The binder covers a largely basic patch on a Fic family protein from Gammaproteobacteria. One half of the patch is helical, with arginines and lysines surrounding a glutamate and exposed isoleucine. The other half is a loop in which lysines flank two prolines, a threonine and a serine.

Target sequence: MCLKITKTNKGNFLSDHNGCSIIESQETLKQATPEANNYESAVLSYCMTPKNREQIQQHLGLKNREYFIKNILKPLIDASKLALTIPDKPTSPKQKFITVQTGQ

Starting design, a 77-residue minibinder: SLYSLLERFFKKELKRRGIPEDQYDEIIDAGYNFLEAVEEGYSIEFLLDDYPKENAKIALDIFEEFQRKVKNGELSD

Here is the predicted structure of the unmutated complex.
Amino acid sequence: MCLKITKTNKGNFLSDHNGCSIIESQETLKQATPEANNYESAVLSYCMTPKNREQIQQHLGLKNREYFIKNILKPLIDASKLALTIPDKPTSPKQKFITVQTGQ
Amino acid sequence: SLYSLLERFFKKELKRRGIPEDQYDEIIDAGYNFLEAVEEGYSIEFLLDDYPKENAKIALDIFEEFQRKVKNGELSD
């Protein structure tokens, strides 16, 4: 699986077991970091249309690229909440991110 | 972190090579994209087509030297 956000039967709430493992592992104790919760909601709202990495980072007001990618962007991709528009080149400069709308 | 080391190394090398400052952002962004690809185990070769050819060559050359210096513990340059 070369696309971290692909939901093979093996890696996604939607196909595997409805996110219970991810949601439970993120338990309320992790919500004691309100920046992470605020950031996730802001990203998912903002990326209802495709946005590139710089746009999302600037939208959150974050200056540290490494922090943004590793603590905000990648977790949302790994959780299949964001999708890549160029899945075969995850770090392409042309990459954009779009919020996954399940139930459609 | 490797990200700030990479940025400093790229700026130093771009200046040493006489690259116009208005190209720094694109070339440094390529360096970050290469680092992110390596950290996740993705191919850099497929990324090269997504940049202007001259900038891709410059960024890759600097990135390979960066990787060599990281491996050898020489990054405080």
């Amino acid at each position: 699986m070369c696309l971290k956000i692909t939901k093979t039967n093996k890696g996604n709430f939607l196909s595997d077991h409805n996110g219970c493992s991810i949601i439970e592992s993120q338990e309320t104790l992790k919500q004691a970091t309100p920046e992470a919760n605020n950031y996730e909601s802001a990203v998912l709202s903002y990326c209802m249309t495709p946005k590139n990495r710089e746009q999302i980072q600037q939208h959150l007001g974050l200056k540290n690229r490494e922090y943004f990618i590793k603590n905000i962007l990648k977790p949302l991709i790994d959780a299949s909440k964001l999708a890549l528009t160029i899945p075969d080149k995850p770090t392409s400069p042309k990459q954009k991110f779009i919020t996954v709308q399940t139930g459609q | 972190s490797l990200y700030s080391l990479l940025e400093r190394f790229f700026k130093k090398e771009l200046k040493r090579r006489g690259i116009p400052e208005d190209q720094y952002d694109e070339i440094i962004d390529a360096g970050y994209n290469f680092l992110e690809a390596v950290e996740e185990g993705y191919s850099i070769e497929f990324l090269l087509d997504d940049y202007p050819k001259e900038n891709a060559k410059i960024a890759l050359d600097i990135f390979e030297e960066f990787q060599r210096k990281v491996k050898n513990g020489e990054l405080s340059d």

The binder's N-terminus and helix 2 face target R53 and the stretch from R65 to K74, while helices 2 and 3 meet the target loop from K89 to K94. All structures and binding outcomes here are computational estimates, and none has been measured.

## Round 1: E39R/E40W

Set against the starting design, the E39R/E40W variant is predicted to bind tighter. On binder helix 2, position 39 trades a salt bridge with target K70 for one with E66. Position 40 gives up its salt bridge with target K74, but in a shifted pose the tryptophan lies against I69, K74, P90 and T91. Its broad ring plausibly helps by spanning both halves of the patch, although neither edit is tested alone. Both are carried forward.

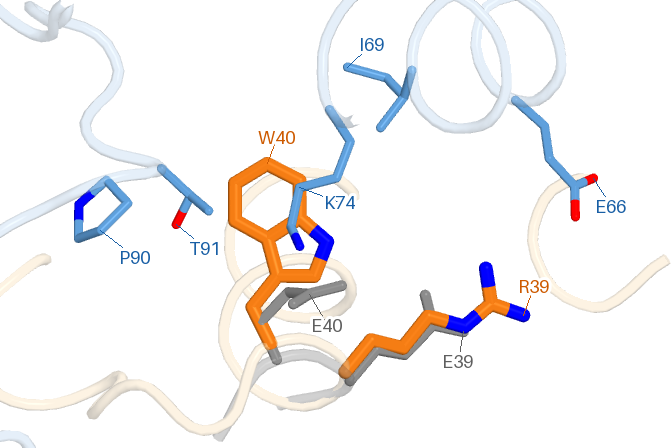
E39R/E40W near target E66, I69, K74, P90 and T91, with the old binder laid onto the new pose, old side chains gray, new ones orange and target residues blue. These views use one predicted model apiece and draw its polar contacts as dashes; a bond that most other predictions lack is treated as absent in the text.

## Round 2: A37K

A37K counts as a heavy loser in predicted binding against the best design so far. The helix 2 alanine rests against target T91, and with lysine there, no reliable pose emerges. A site that suits a methyl group probably lacks room for a long, charged chain. Alanine stays.

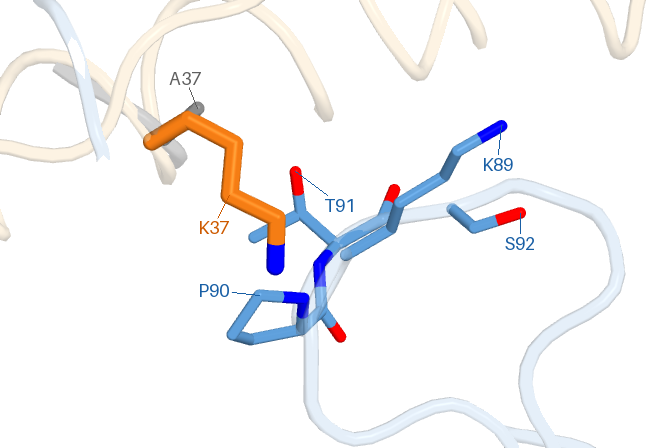
A37K laid onto the earlier pose, beside target K89, P90, T91 and S92.

## Round 3: N33Y/S43F

For N33Y/S43F, the computed binding verdict is strongly unfavorable. Binder N33, on helix 2, hydrogen-bonds to target R65 and makes a backbone hydrogen bond with T91, whereas binder loop residue S43 has no steady partner. The variant cannot be placed with confidence and is dropped. Tyrosine may be too bulky for the asparagine's role, but the phenylalanine could also contribute.

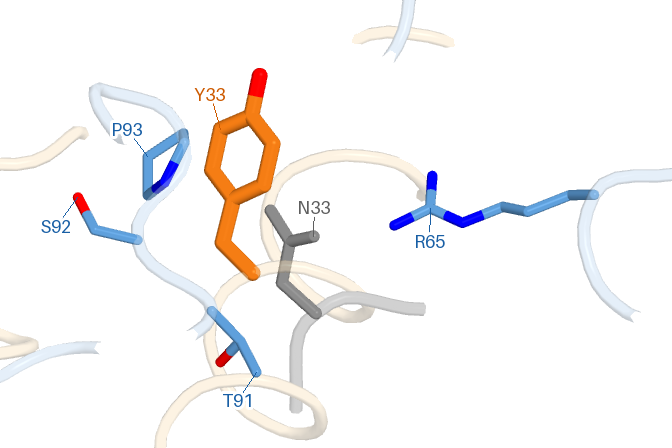
N33Y laid onto the earlier pose, near target R65, T91, S92 and P93.

## Round 4: L35N/L47F

Compared with the best design so far, L35N/L47F is expected to bind far more weakly. Binder L47, on helix 3, touches target S92, while L35 on helix 2 makes no lasting target contact. The variant's pose is uncertain. Phenylalanine might crowd the target loop, or asparagine might destabilize the binder's helix. Both leucines remain.

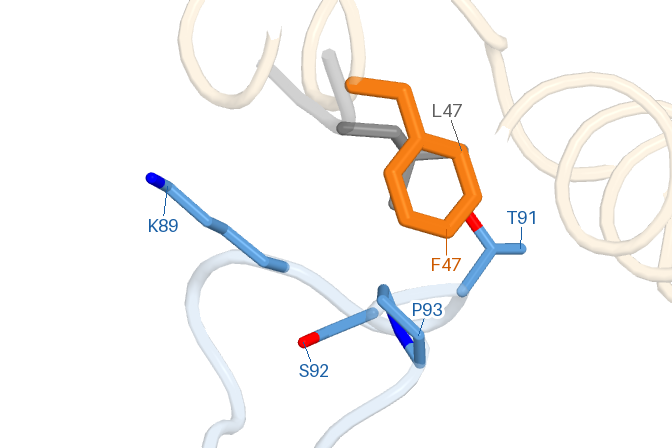
L47F beside target K89, T91, S92 and P93.

## Round 5: V38S/F46I

V38S/F46I is a predicted winner for binding. On binder helix 3, isoleucine keeps the backbone hydrogen bond that F46 makes with target K89 and adds packing against that lysine as the pose shifts. A branched aliphatic group may fit the lysine's hydrocarbon stem better. Binder position 38 has no steady target contact before or after, though an indirect effect is possible. Both edits are kept.

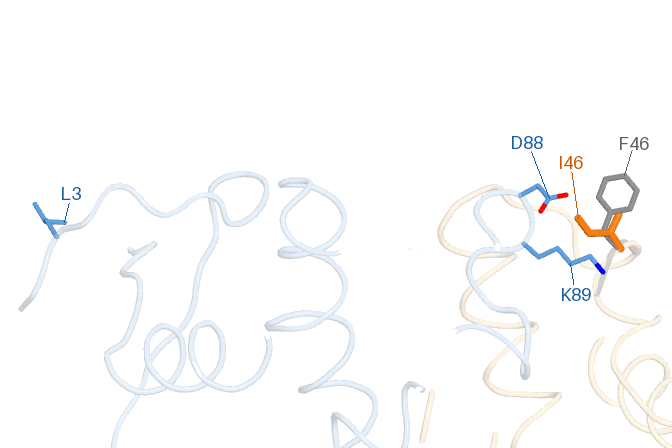
F46I beside target D88 and K89.

## Round 6: Y3L

The modelled verdict on Y3L is sharply unfavorable for binding. The helix 1 tyrosine lies against target R65 and E66, and leucine leaves the binder without a dependable pose. This suggests that hydrophobicity alone cannot replace the tyrosine's flat ring and reach. The edit is discarded.

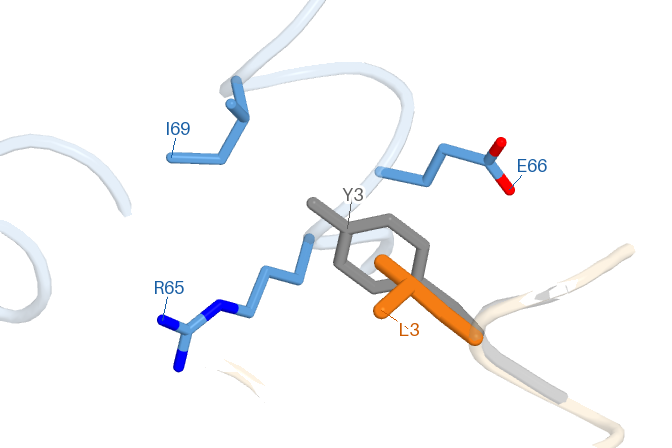
Y3L laid onto the earlier pose, near target R65, E66 and I69.

## Round 7: Y3N/W40Q

Y3N/W40Q is predicted to bind much more weakly than the best design so far. It removes two binder rings, one covering target R65 and E66, the other I69, K74 and T91. Smaller polar amides presumably cannot bury the same surface, and no convincing complex forms in the model. Both rings stay.

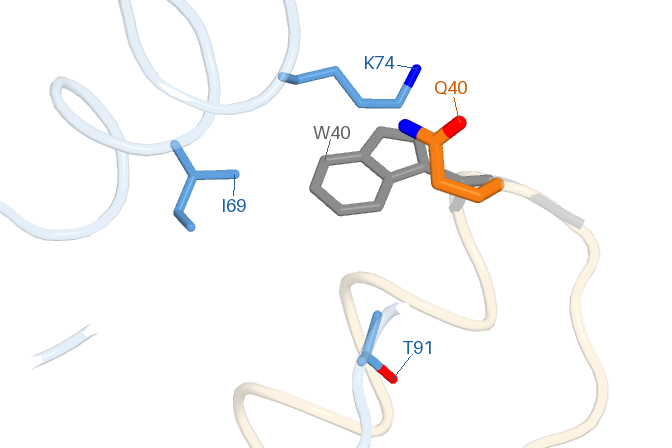
W40Q laid onto the earlier pose, near target I69, K74 and T91.

## Round 8: S1N/Y51R

S1N/Y51R loses by a wide margin in computed binding. Binder S1 hydrogen-bonds to target E66, and binder Y51, in the loop after helix 3, leans on target P93. Aromatic rings pair well with proline, so arginine may be a poor substitute, but the variant's unresolved pose leaves the cause open. Neither edit is kept.

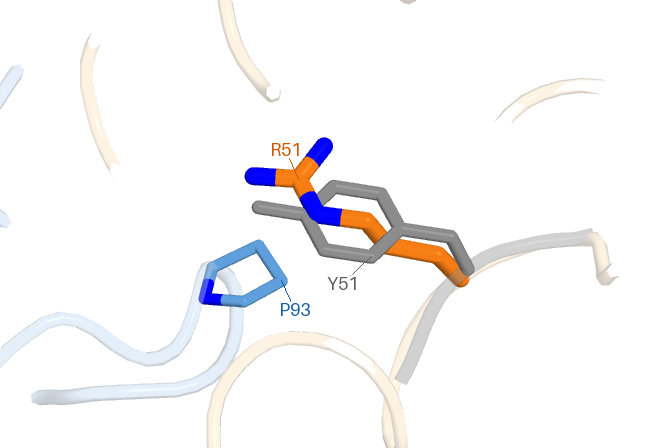
Y51R laid onto the earlier pose, beside target P93.

## Round 9: Y3N/D29E

For Y3N/D29E, the binding prediction is strongly unfavorable. On helix 2, glutamate preserves the aspartate's salt bridges with target R53 and R65, while binder N3 touches target E66 but no longer R65. The pose shifts, breaking the salt bridge from binder E36 to target R65 and parting binder A37 from target T91. New contacts from binder Y42 to target K89 and T91 apparently cannot compensate, and the pair is dropped.

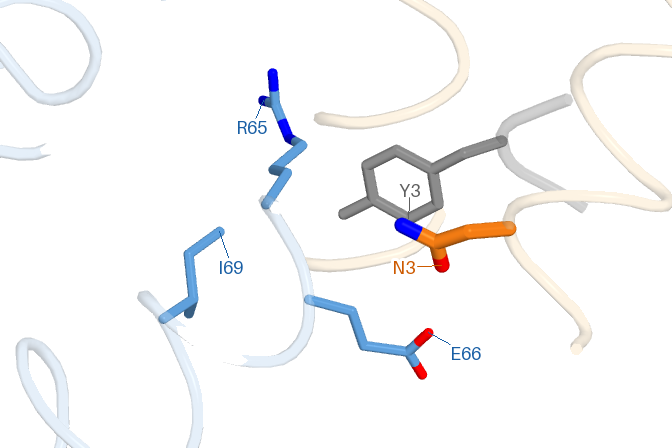
Y3N near target R65, E66 and I69.

## Round 10: E36Q/W40V

Relative to the best design so far, E36Q/W40V is modelled as binding far more weakly. Binder E36, on helix 2, pairs with target R65 and touches I69 and T91. Glutamine removes its charge, while valine is probably too short to span target I69, K74 and T91 as tryptophan does. The variant has no trustworthy pose and is set aside.

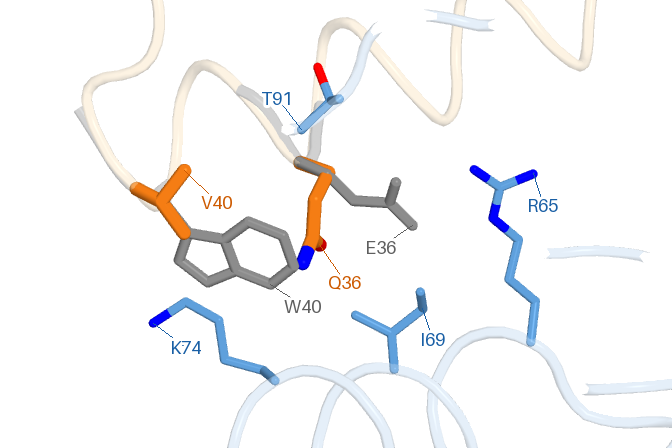
E36Q/W40V laid onto the earlier pose, near target R65, I69, K74 and T91.

## Round 11: L47A

L47A is a heavy loser for predicted binding. Alanine still touches target S92 and now meets T91, as do binder Y42 and Y51. In this shifted pose, however, binder N33, E36 and W40 all lose contacts with target T91. The leucine, which is retained, seems to act as a spacer that holds the target loop in register with helix 2.

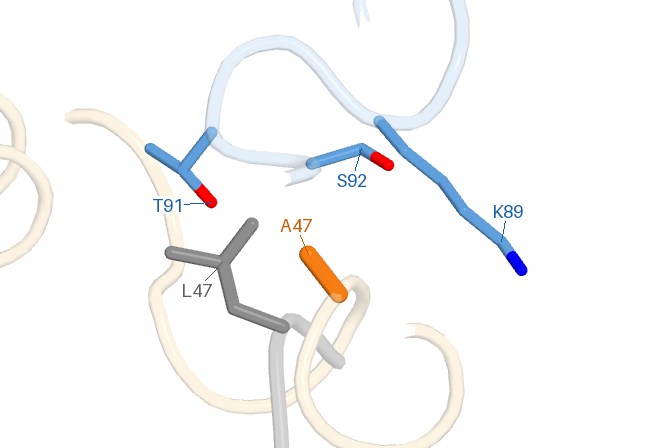
L47A beside target K89, T91 and S92.

## Round 12: N33D/W40N

The computed verdict on N33D/W40N is very unfavorable for binding, and no clear pose is found. Aspartate might suit target R65, but it lacks asparagine's side-chain hydrogen-bond donor and brings a charge close to target T91. Losing the tryptophan's cover over target I69, K74 and T91 could equally be responsible. Both edits are dropped.

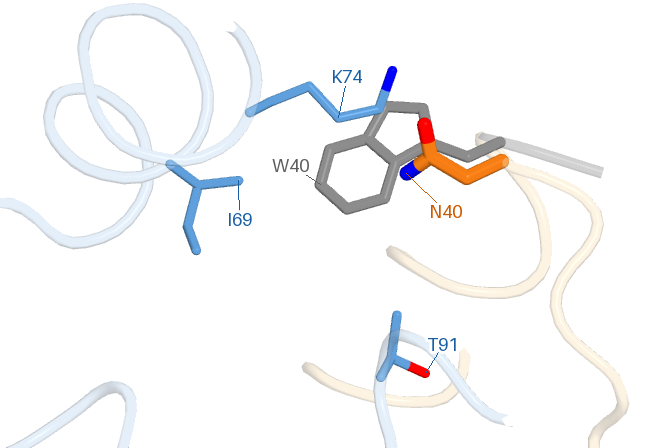
W40N laid onto the earlier pose, near target I69, K74 and T91.

## Round 13: S4K/L47A

S4K/L47A is expected to bind much more weakly than the best design so far. Position 4, on binder helix 1, finds no steady partner as either residue. Binder A47 keeps the contact with target S92, but the pose moves and binder N33, E36 and W40 again lose contacts with target T91. This repetition supports a spacer role for leucine, and neither edit is adopted.

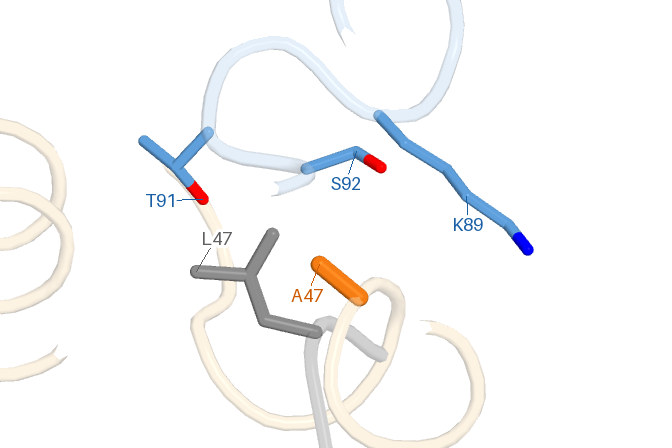
L47A with target K89, T91 and S92.

## Round 14: N33Y/E36L

N33Y/E36L loses badly in modelled binding. Both original helix 2 residues link target R65 to T91, and the replacements remove the amide and carboxylate that engage the arginine. The binder can no longer be docked reliably, consistent with a need for compact polar partners here. The originals stay.

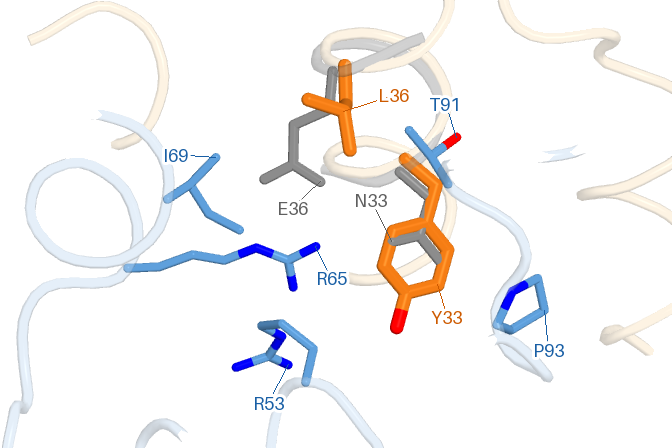
N33Y/E36L laid onto the earlier pose, near target R53, R65, I69, T91 and P93.

## Round 15: R39E

For R39E, the predicted binding verdict is favorable. By now binder R39 only grazes target E66, and the restored glutamate only brushes target K70 in a shifted pose. These faint contacts do not explain the gain, though a negative charge may better suit the basic patch. The reversal also suggests that tryptophan drives the improvement in round 1. R39E is carried forward.

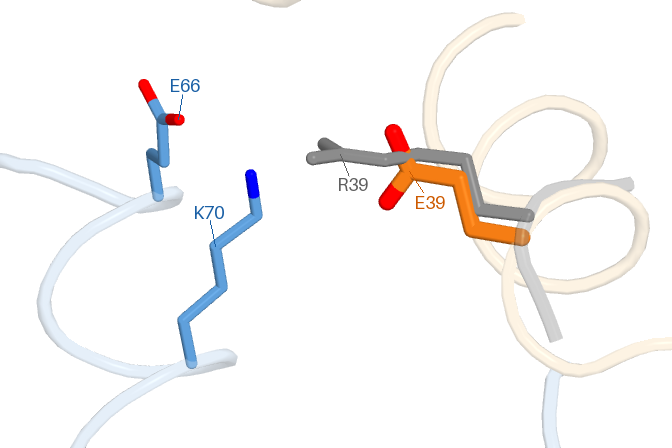
R39E near target E66 and K70.

## Round 16: E36R/Y51E

Against the best design so far, E36R/Y51E is computed to bind far more weakly, with no settled pose. Arginine replaces the binder's salt bridge to target R65 with a likely repulsion, and glutamate removes the ring resting on target P93. Either could be costly, and both are rejected.

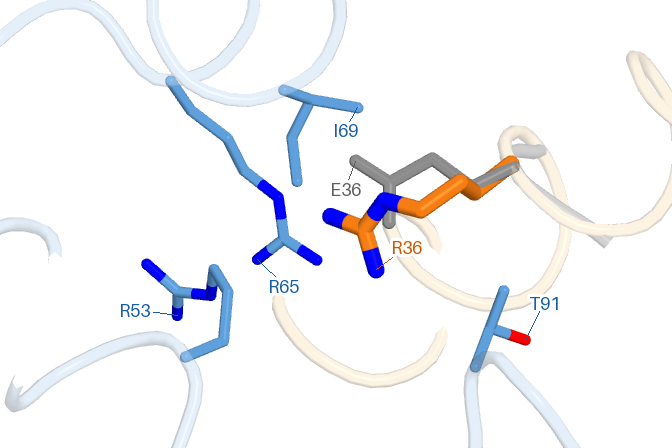
E36R laid onto the earlier pose, near target R53, R65, I69 and T91.

## Round 17: Y3W/D50N

Y3W/D50N is a predicted loser for binding, by a large margin. Tryptophan reaches target E66, I69 and K70 but leaves R65, which also loses its salt bridge with binder E36. On helix 3, binder D50 forms a salt bridge with target K89, hydrogen-bonds to S92 and touches P93 and K94; asparagine keeps only the P93 contact. Both halves of the interface appear to suffer, and neither edit is kept.

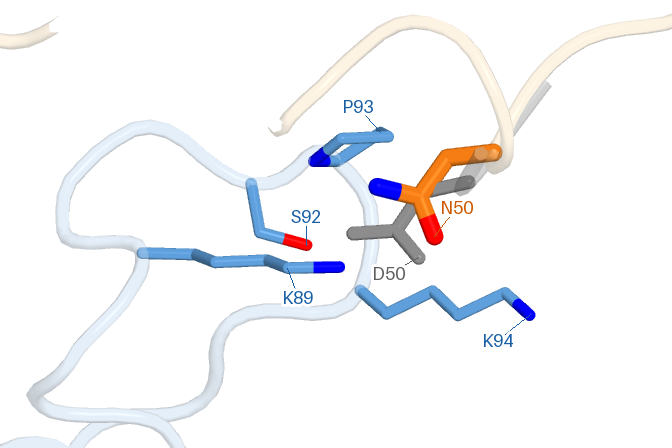
D50N beside target K89, S92, P93 and K94.

## What the target wants

The best design overall carries V38S/E40W/F46I. It has a confidently modelled interface and is predicted to bind far better than the starting design.

Final sequence: SLYSLLERFFKKELKRRGIPEDQYDEIIDAGYNFLEASEWGYSIEILLDDYPKENAKIALDIFEEFQRKVKNGELSD

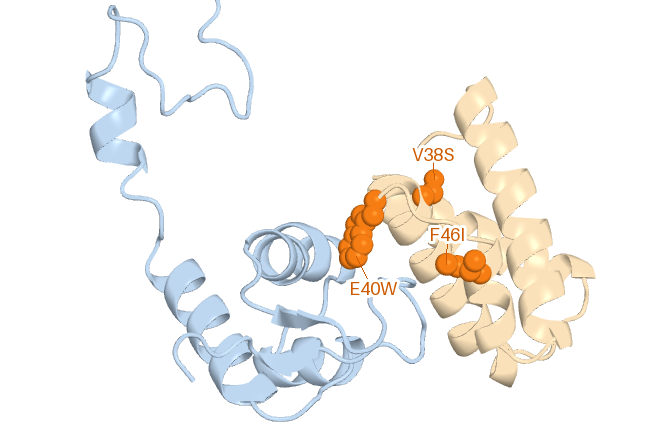
The final complex, with the target pale blue, the binder pale orange and the side chains changed by V38S/E40W/F46I as orange spheres.

On the helical half, the predictions favor surrounding target R65 with acids at binder positions 29 and 36, asparagine at 33 and tyrosines at 3 and 32. Binder D29 also pairs with target R53, and binder S1 hydrogen-bonds to target E66. Between the halves, they favor tryptophan at 40, covering target K74, P90 and T91, and a small residue at 37. At peripheral position 39, glutamate is preferred to arginine.

Along the target loop, the favored arrangement sets binder I46 against K89, binder L47 against S92, and binder Y42 and Y51 on the two prolines, with an acid at 50 linking target K89 and S92. Several of these preferences rest on paired edits or on contacts alone. Single edits argue most directly against lysine at 37, leucine at 3 and alanine at 47, while paired edits caution against shrinking binder W40, replacing N33 or Y51, or removing the negative charge at 36 or 50.